This site on a glutaredoxin domain-containing protein poses a mixed chemical problem. Its helices and loops set nonpolar side chains beside threonine hydroxyls, exposed backbone and a lysine, so a binder has to cover greasy surface without stranding polar groups. The binder here is a nanobody. All structures and outcomes are computed predictions, not measurements.

Target sequence: MTNVATVYSTTTCPYCTMMKNYLTEQNIEFEEVLLTTEEEKKKLVEETGQMGVPQTKLNGKWILGFNPEAVQEALKG

Starting nanobody: QLQLVESGGGLVQAGGSMRLSCAASRNIANIGMGWHRQAPGKQRELVAKIVAEGIDYADSVKGRFTISRDNTKNTVYLQMNSLKVEDTAVYYCAARDYFDERYYWGQGTQVTVSS

Computed backbone of the complex, before any changes:
């Protein structure tokens, strides 16, 4: 157990499912934060400056969308 | 706000081909994209969709229509081959934004297939 990511998602998001599956395949532990209210969504945008899901925080870096390359870069860090 | 603009529609003879384009106002890499159509007196129906894990087609267009996307241009295409009169409809580009959980629609483009 070397890295823990946080994946911000919505219930119906296929790209969020792809990111979670990818993290599992890479043996990266993660927790999921489901955005169920407009307030939660606004707070995420206030923190990251980005609309969209998934948004993944890993090793202090934010990754927008399903992006394996960005995940691998964050692991180097 | 996601804006969608269709182009490429028009008149075509049965058996012909046509390509529709849909330009999006922002990045579509993590957006579900699709094409729907509505013929006169009928309900709007899904024609094709392209999302993360796959592509789906309505049975009536399988083997004849191909959906594709170019993420560098934020554009989705519908290549329509072997067109039939029953393909006559207004074709709508649709987008599913999974963050705000809303659907976005273009204004539509008319495709008319003459015999």
């Amino acid at each position: 157990m070397t890295n823990v990511a946080t994946v911000y998602s919505t219930t119906t998001c296929p790209y969020c499912t792809m990111m979670k599956n990818y993290l599992t395949e890479q043996n990266i532990e993660f927790e999921e934060v489901l955005l169920t209210t407009e307030e939660e969504k606004k707070k995420l945008v206030e923190e990251t400056g980005q609309m969209g899901v998934p948004q993944t925080k890993l090793n202090g870096k934010w990754i927008l969308g399903f992006n394996p390359e960005a995940v691998q870069e964050a692991l180097k860090g | 706000q996601l804006q969608l603009v269709e182009s490429g529609g028009g008149l075509v003879q049965a058996g012909g081909s046509m390509r529709l384009s849909c330009a999006a106002s922002r990045n579509i890499a993590n957006i579900g994209m699709g094409w729907h159509r509505q013929a006169p007196g009928k309900q709007r129906e899904l024609v094709a969709k392209i999302v993360a894990e796959g592509i789906d087609y309505a049975d009536s267009v399988k083997g004849r229509f191909t959906i594709s996307r170019d993420n560098t241009k934020n554009t989705v295409y519908l290549q329509m081959n072997s067109l039939k009169v029953e393909d006559t409809a207004v074709y709508y580009c649709a987008a599913r934004d999974y963050f705000d959980e809303r659907y976005y629609w273009g204004q539509g483009t008319q495709v008319t297939v003459s015999s």

Numbering is sequential along each chain and follows no antibody scheme. At the start, the binder's CDR1 and CDR2 loops gather around target Y15, while CDR3 reaches from there to target K41.

Round 1 changes I to N at position 31 and E to N at position 53. Binder I31 makes a backbone hydrogen bond to target Y15, and binder E53 rests against target M18. Following these changes, the binder is predicted to bind about as strongly as before, and neither is kept. Both contacts survive, suggesting that neither needs the original side chain.

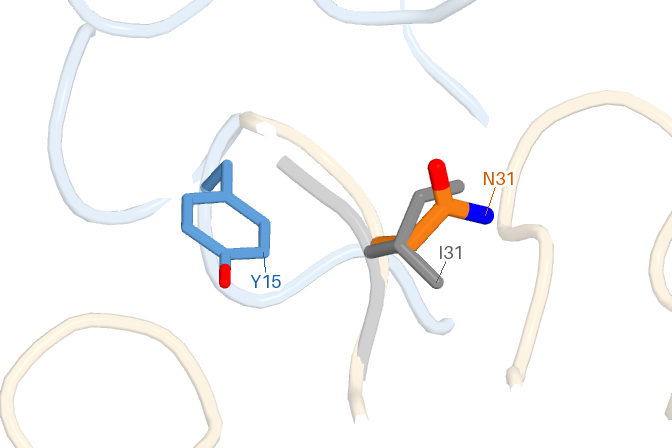
I to N at position 31 beside target Y15, with the old side chain gray, the new one orange and the target blue. Dashes in these pictures mark polar contacts in a single prediction; the text goes by what most predictions agree on, which may be fewer bonds.

Round 2 changes R to Y at position 96 and E to D at position 101, both in CDR3. Binder R96 grazes target T12, and binder E101 forms a salt bridge with target K41. The predicted verdict is a loss. Y96 has no lasting contact, and D101 only brushes target T12. Binder R26 gains target M51, while binder A52 loses target M18. Aspartate may be too short for the bridge, though either change could contribute.

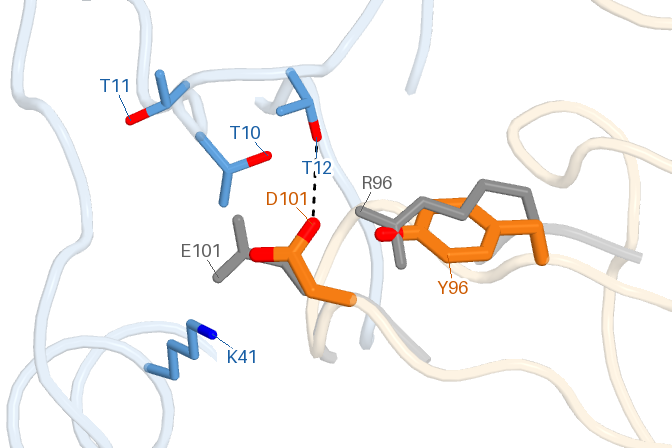
R to Y at position 96 and E to D at position 101, with target T10, T11, T12 and K41.

Round 3 changes R to K at position 102, a CDR3 residue with no regular target contact. The modelled complex appears about as stable as the starting one, which stays the best design so far. Lysine keeps the charge and likewise finds no partner.

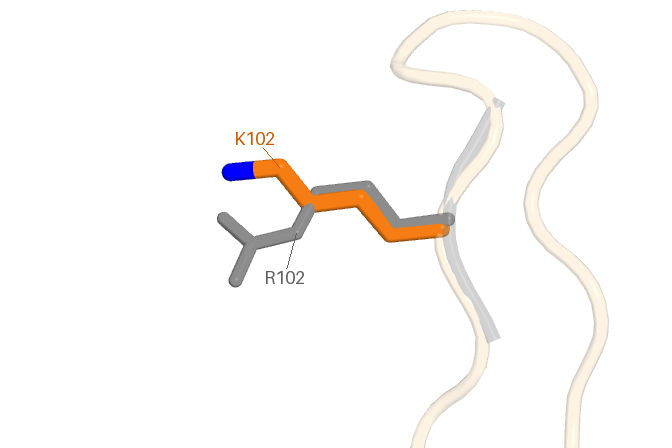
R to K at position 102, with no target residue nearby.

Round 4 changes I to Y at position 31, whose backbone bonds to target Y15. Were the binder to take this on, the expected result would be little difference in binding, so I31 stays. The bond persists, and binder V51 gains contact with target Y15 to no evident benefit.

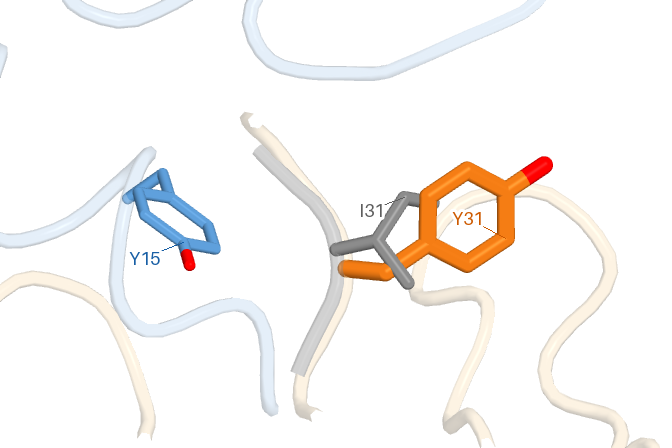
I to Y at position 31, beside target Y15.

Round 5 changes Y to D at position 103, a CDR3 residue without a settled target contact. Should the binder carry it, its predicted affinity rises, making this the best design so far. D103 has no partner either, so the contacts do not explain the gain.

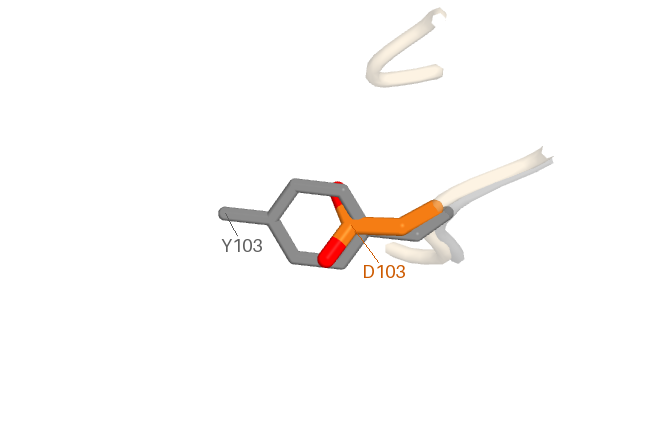
Y to D at position 103, with no target residue nearby.

Round 6 changes D to T at position 56, in CDR2 and off the interface. Following this change, the binder is expected to bind about as well as before, and D56 stays. Threonine also makes no lasting contact, which probably explains the indifference.

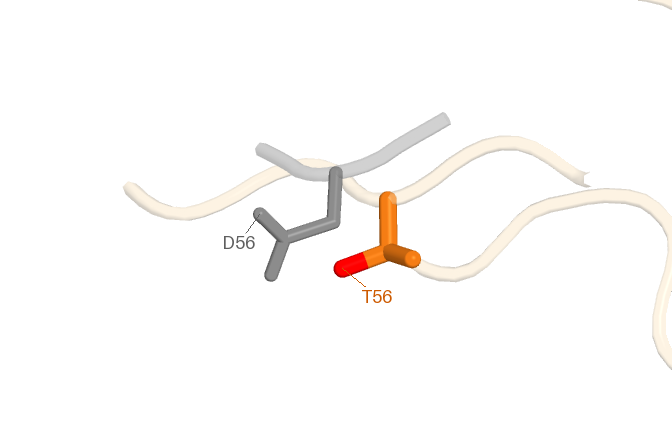
D to T at position 56, with no target residue in view.

Round 7 changes I to V at position 31 and F to D at position 99. Binder I31 bonds to target Y15. Binder F99 nestles among target L35, K41, V45, M51, G52 and V53, with a backbone hydrogen bond to K41. The computed verdict is a large loss. No reliable bound arrangement emerges. Putting a carboxylate in a mostly nonpolar pocket is the likely cause, although that change is not tested alone.

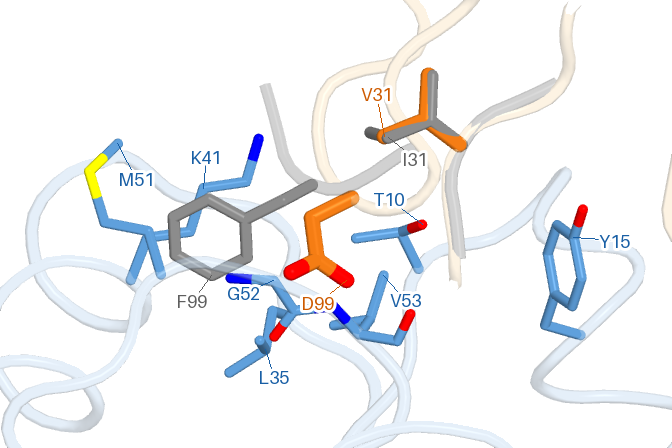
I to V at position 31 and F to D at position 99, laid onto the earlier pose near target Y15, L35, K41 and M51.

Round 8 changes I to V at position 31 and E to R at position 101. Binder I31 bonds to target Y15, while binder E101 lies against target T10 and pairs with K41. Carrying both changes, the modelled complex appears less stable than the best design so far. V31 keeps its bond, but R101 trades the salt bridge for a hydrogen bond to target T11. A positive charge near the lysine plausibly accounts for the loss.

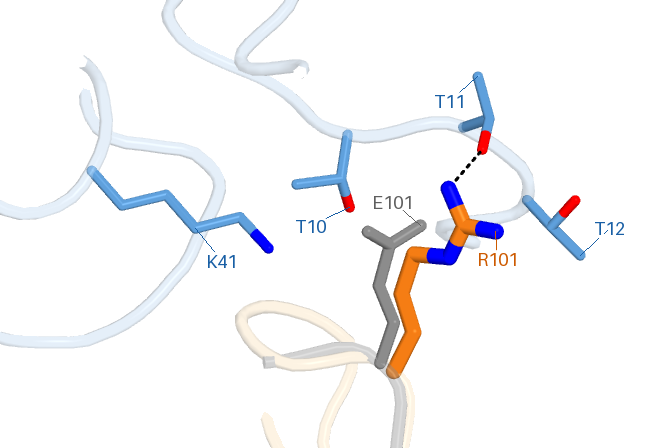
E to R at position 101, with target T10, T11, T12 and K41.

Round 9 changes E to D at position 101, the partner of target T10 and K41, and D to Y at position 103, which has no partner. The predicted result is a loss of binding. D101 again only skims target T12, and Y103 stays unengaged. The bridge is gone, but the earlier gain at position 103 is also undone, so the cost cannot be apportioned.

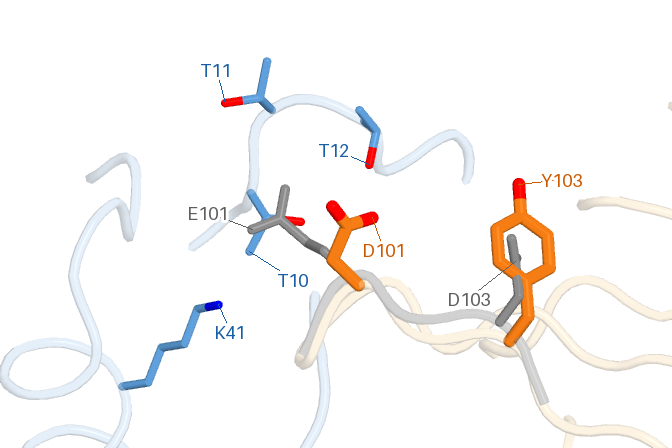
E to D at position 101 and D to Y at position 103, with target T10, T11, T12 and K41.

Round 10 changes M to V at position 33, a CDR1 residue that does not engage the target. Should the binder carry it, its predicted affinity holds about steady, and M33 stays. Valine makes no lasting contact either.

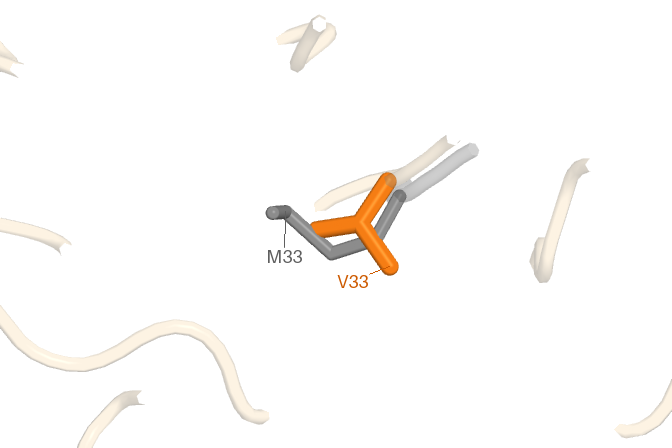
M to V at position 33, with no target residue nearby.

Round 11 changes I to D at position 31, where the backbone bonds to target Y15. Following this change, the binder is predicted to bind more strongly, and D31 joins D103 in the best design so far. The contact is the same. Aspartate might help through its charge or by steadying the loop, but no new interaction shows this.

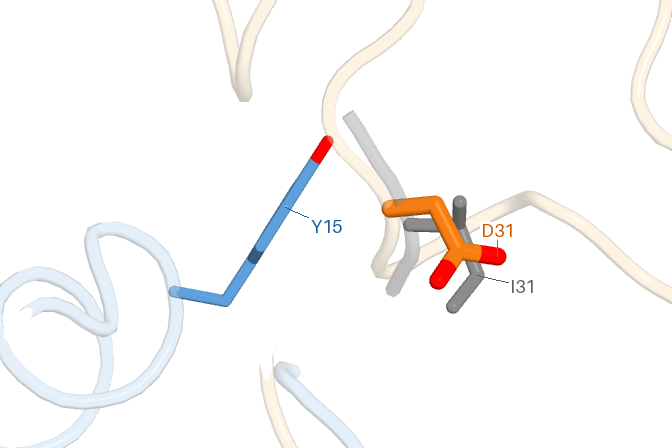
I to D at position 31, beside target Y15.

Round 12 changes V to I at position 51 and E to A at position 101. Binder V51 sits against target P14, and binder E101 meets target T10 and K41. The predicted verdict is a heavy loss. I51 leaves P14 and only grazes target Y15, A101 holds nothing, and binder E53 loses target M18. Poorer CDR2 packing and the missing salt bridge may both count.

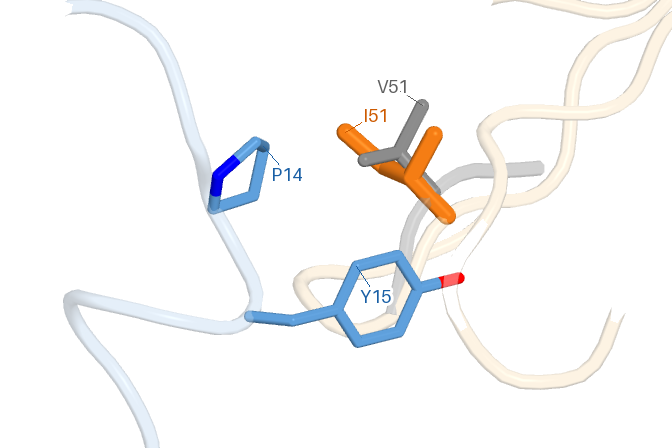
V to I at position 51, with target P14 and Y15.

Round 13 changes G to I at position 32, in CDR1, where glycine lightly touches target Y15. The modelled complex appears far less stable than the best design so far. The binder cannot be placed with confidence. A branched side chain probably lacks room here, or disfavors a backbone shape that glycine allows.

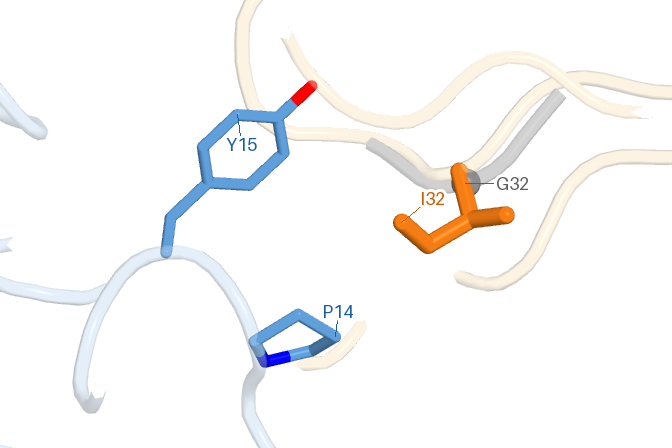
G to I at position 32, with target P14 and Y15.

Round 14 changes Y to F at position 98. Binder Y98 lies across target T12, C13, P14 and Y15 and makes a backbone hydrogen bond to T10. Were the binder to take this on, the expected result would be a large loss of binding. No dependable complex emerges. Only the hydroxyl is removed, so it seems to matter, although the contacts reveal no hydrogen bond for it.

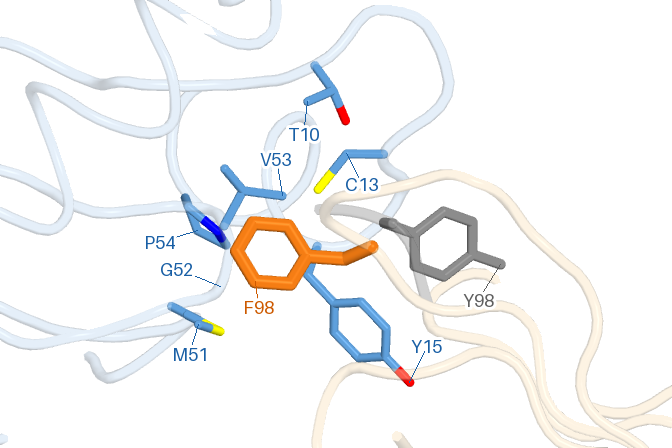
Y to F at position 98, laid onto the earlier pose near target T10, C13, Y15 and V53.

Round 15 changes G to D at position 54 and D to T at position 56, CDR2 residues without lasting target contacts. With both, predicted affinity rises, and the pair is carried forward. Neither new residue engages the target, and binder E53 loses target M18, so the contacts leave the gain unexplained. T56 alone is neutral in round 6, which points tentatively to D54 or to the combination.

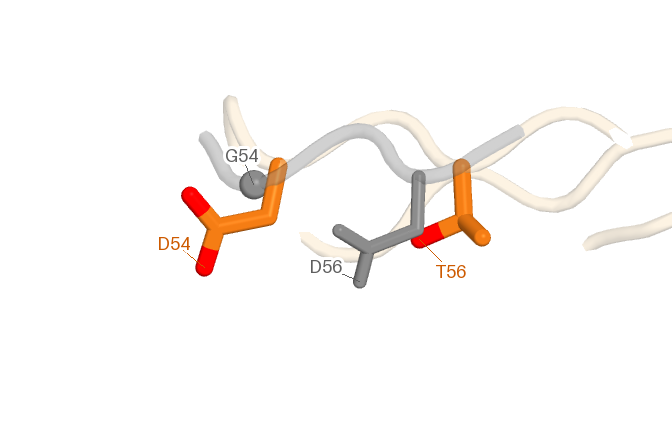
G to D at position 54 and D to T at position 56, with no target residue nearby.

Round 16 changes D to M at position 31, which bonds to target Y15, and F to L at position 99, which fills the pocket beside target K41. Following these changes, the binder is predicted to bind far more weakly. Both backbone bonds remain, but L99 no longer reaches target L35 or V45. New contacts from binder R26 to target M51 and binder E101 to target T12 do not compensate. An underfilled pocket and the lost aspartate probably both contribute.

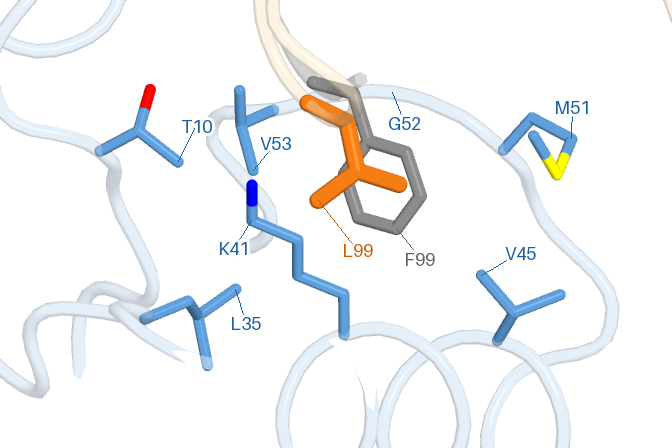
F to L at position 99, with target L35, K41, V45, M51 and V53.

Round 17 changes Y to I at position 98, which bonds to target T10 and covers T12 through Y15. The computed verdict is a large loss. The model finds no trustworthy placement. Isoleucine lacks both ring and hydroxyl, and together with round 14 this suggests that nonpolar bulk cannot stand in for tyrosine.

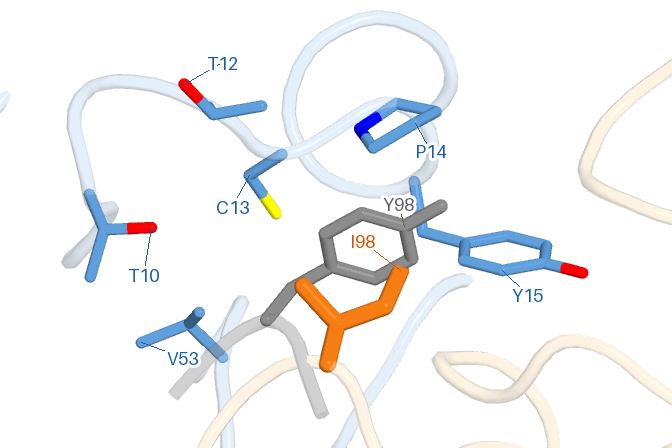
Y to I at position 98, with target T10, T12, C13, P14 and Y15.

Round 18 changes only F to L at position 99, where the ring touches target L35, K41, V45 and M51 through V53. The modelled complex appears less stable than the best design so far. Leucine again misses L35 and V45 while keeping the rest, so the pocket seems to need the ring's reach. The drop is smaller than in round 16, implying that M31 adds a cost there.

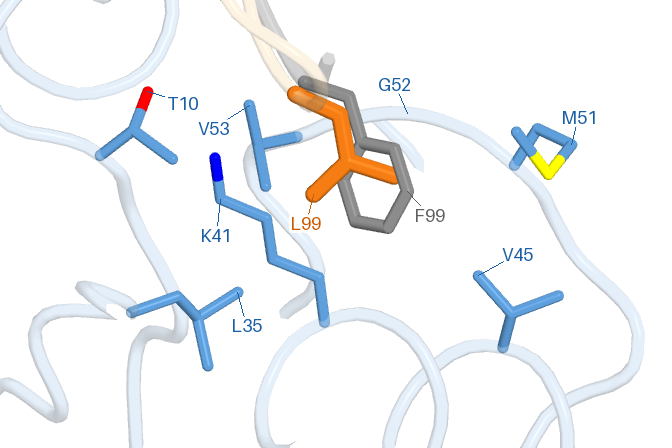
F to L at position 99, among target L35, K41, V45, M51 and V53.

Round 19 changes D to Y at position 31, whose backbone bonds to target Y15. The expected result is a loss of binding, and D31 stays. The bond survives, so the difference presumably lies in the side chain. This agrees with earlier rounds, where tyrosine matches isoleucine and aspartate beats it.

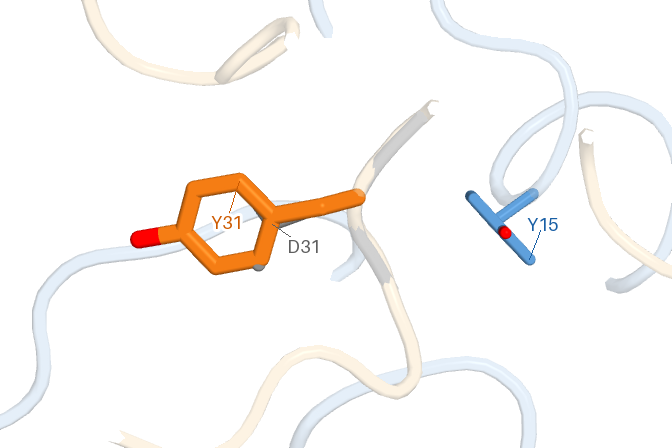
D to Y at position 31, beside target Y15.

The best design overall comes from round 15 and is predicted to bind far better than the start. It carries I to D at position 31, G to D at position 54, D to T at position 56 and Y to D at position 103.

Final nanobody: QLQLVESGGGLVQAGGSMRLSCAASRNIANDGMGWHRQAPGKQRELVAKIVAEDITYADSVKGRFTISRDNTKNTVYLQMNSLKVEDTAVYYCAARDYFDERDYWGQGTQVTVSS

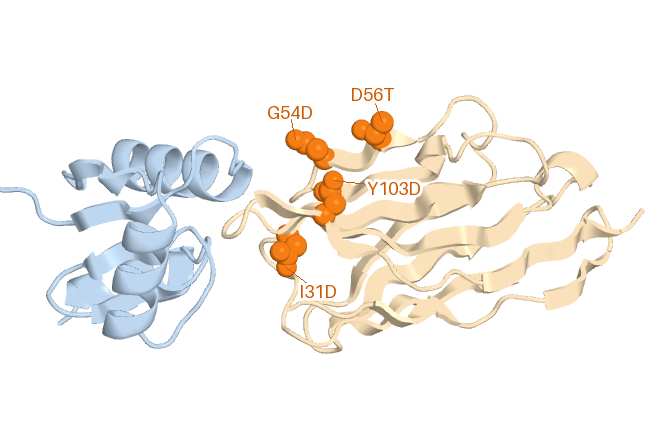
The final complex, with the target pale blue, the binder pale orange and the side chains that differ from the start as orange spheres.

The predictions favor a binder anchored by three CDR3 residues: tyrosine at position 98 across target T12 through Y15, phenylalanine at position 99 reaching target L35 and V45, and glutamate at position 101 pairing with target K41. Every replacement of that glutamate fares worse, though always alongside another change. Target Y15 is the other focus, with hydrogen bonds from binder A29, D31, A52 and framework R69, and packing from binder N30, V51 and A52. Here the predictions favor glycine at position 32 and, less certainly, valine at position 51.

They also favor aspartate at binder positions 31 and 103, and D54 together with T56, although none of these residues gains a direct contact. They disfavor bulk at position 32, phenylalanine or isoleucine at position 98, a smaller or charged residue at position 99, and shortening, removing or reversing the acid at position 101.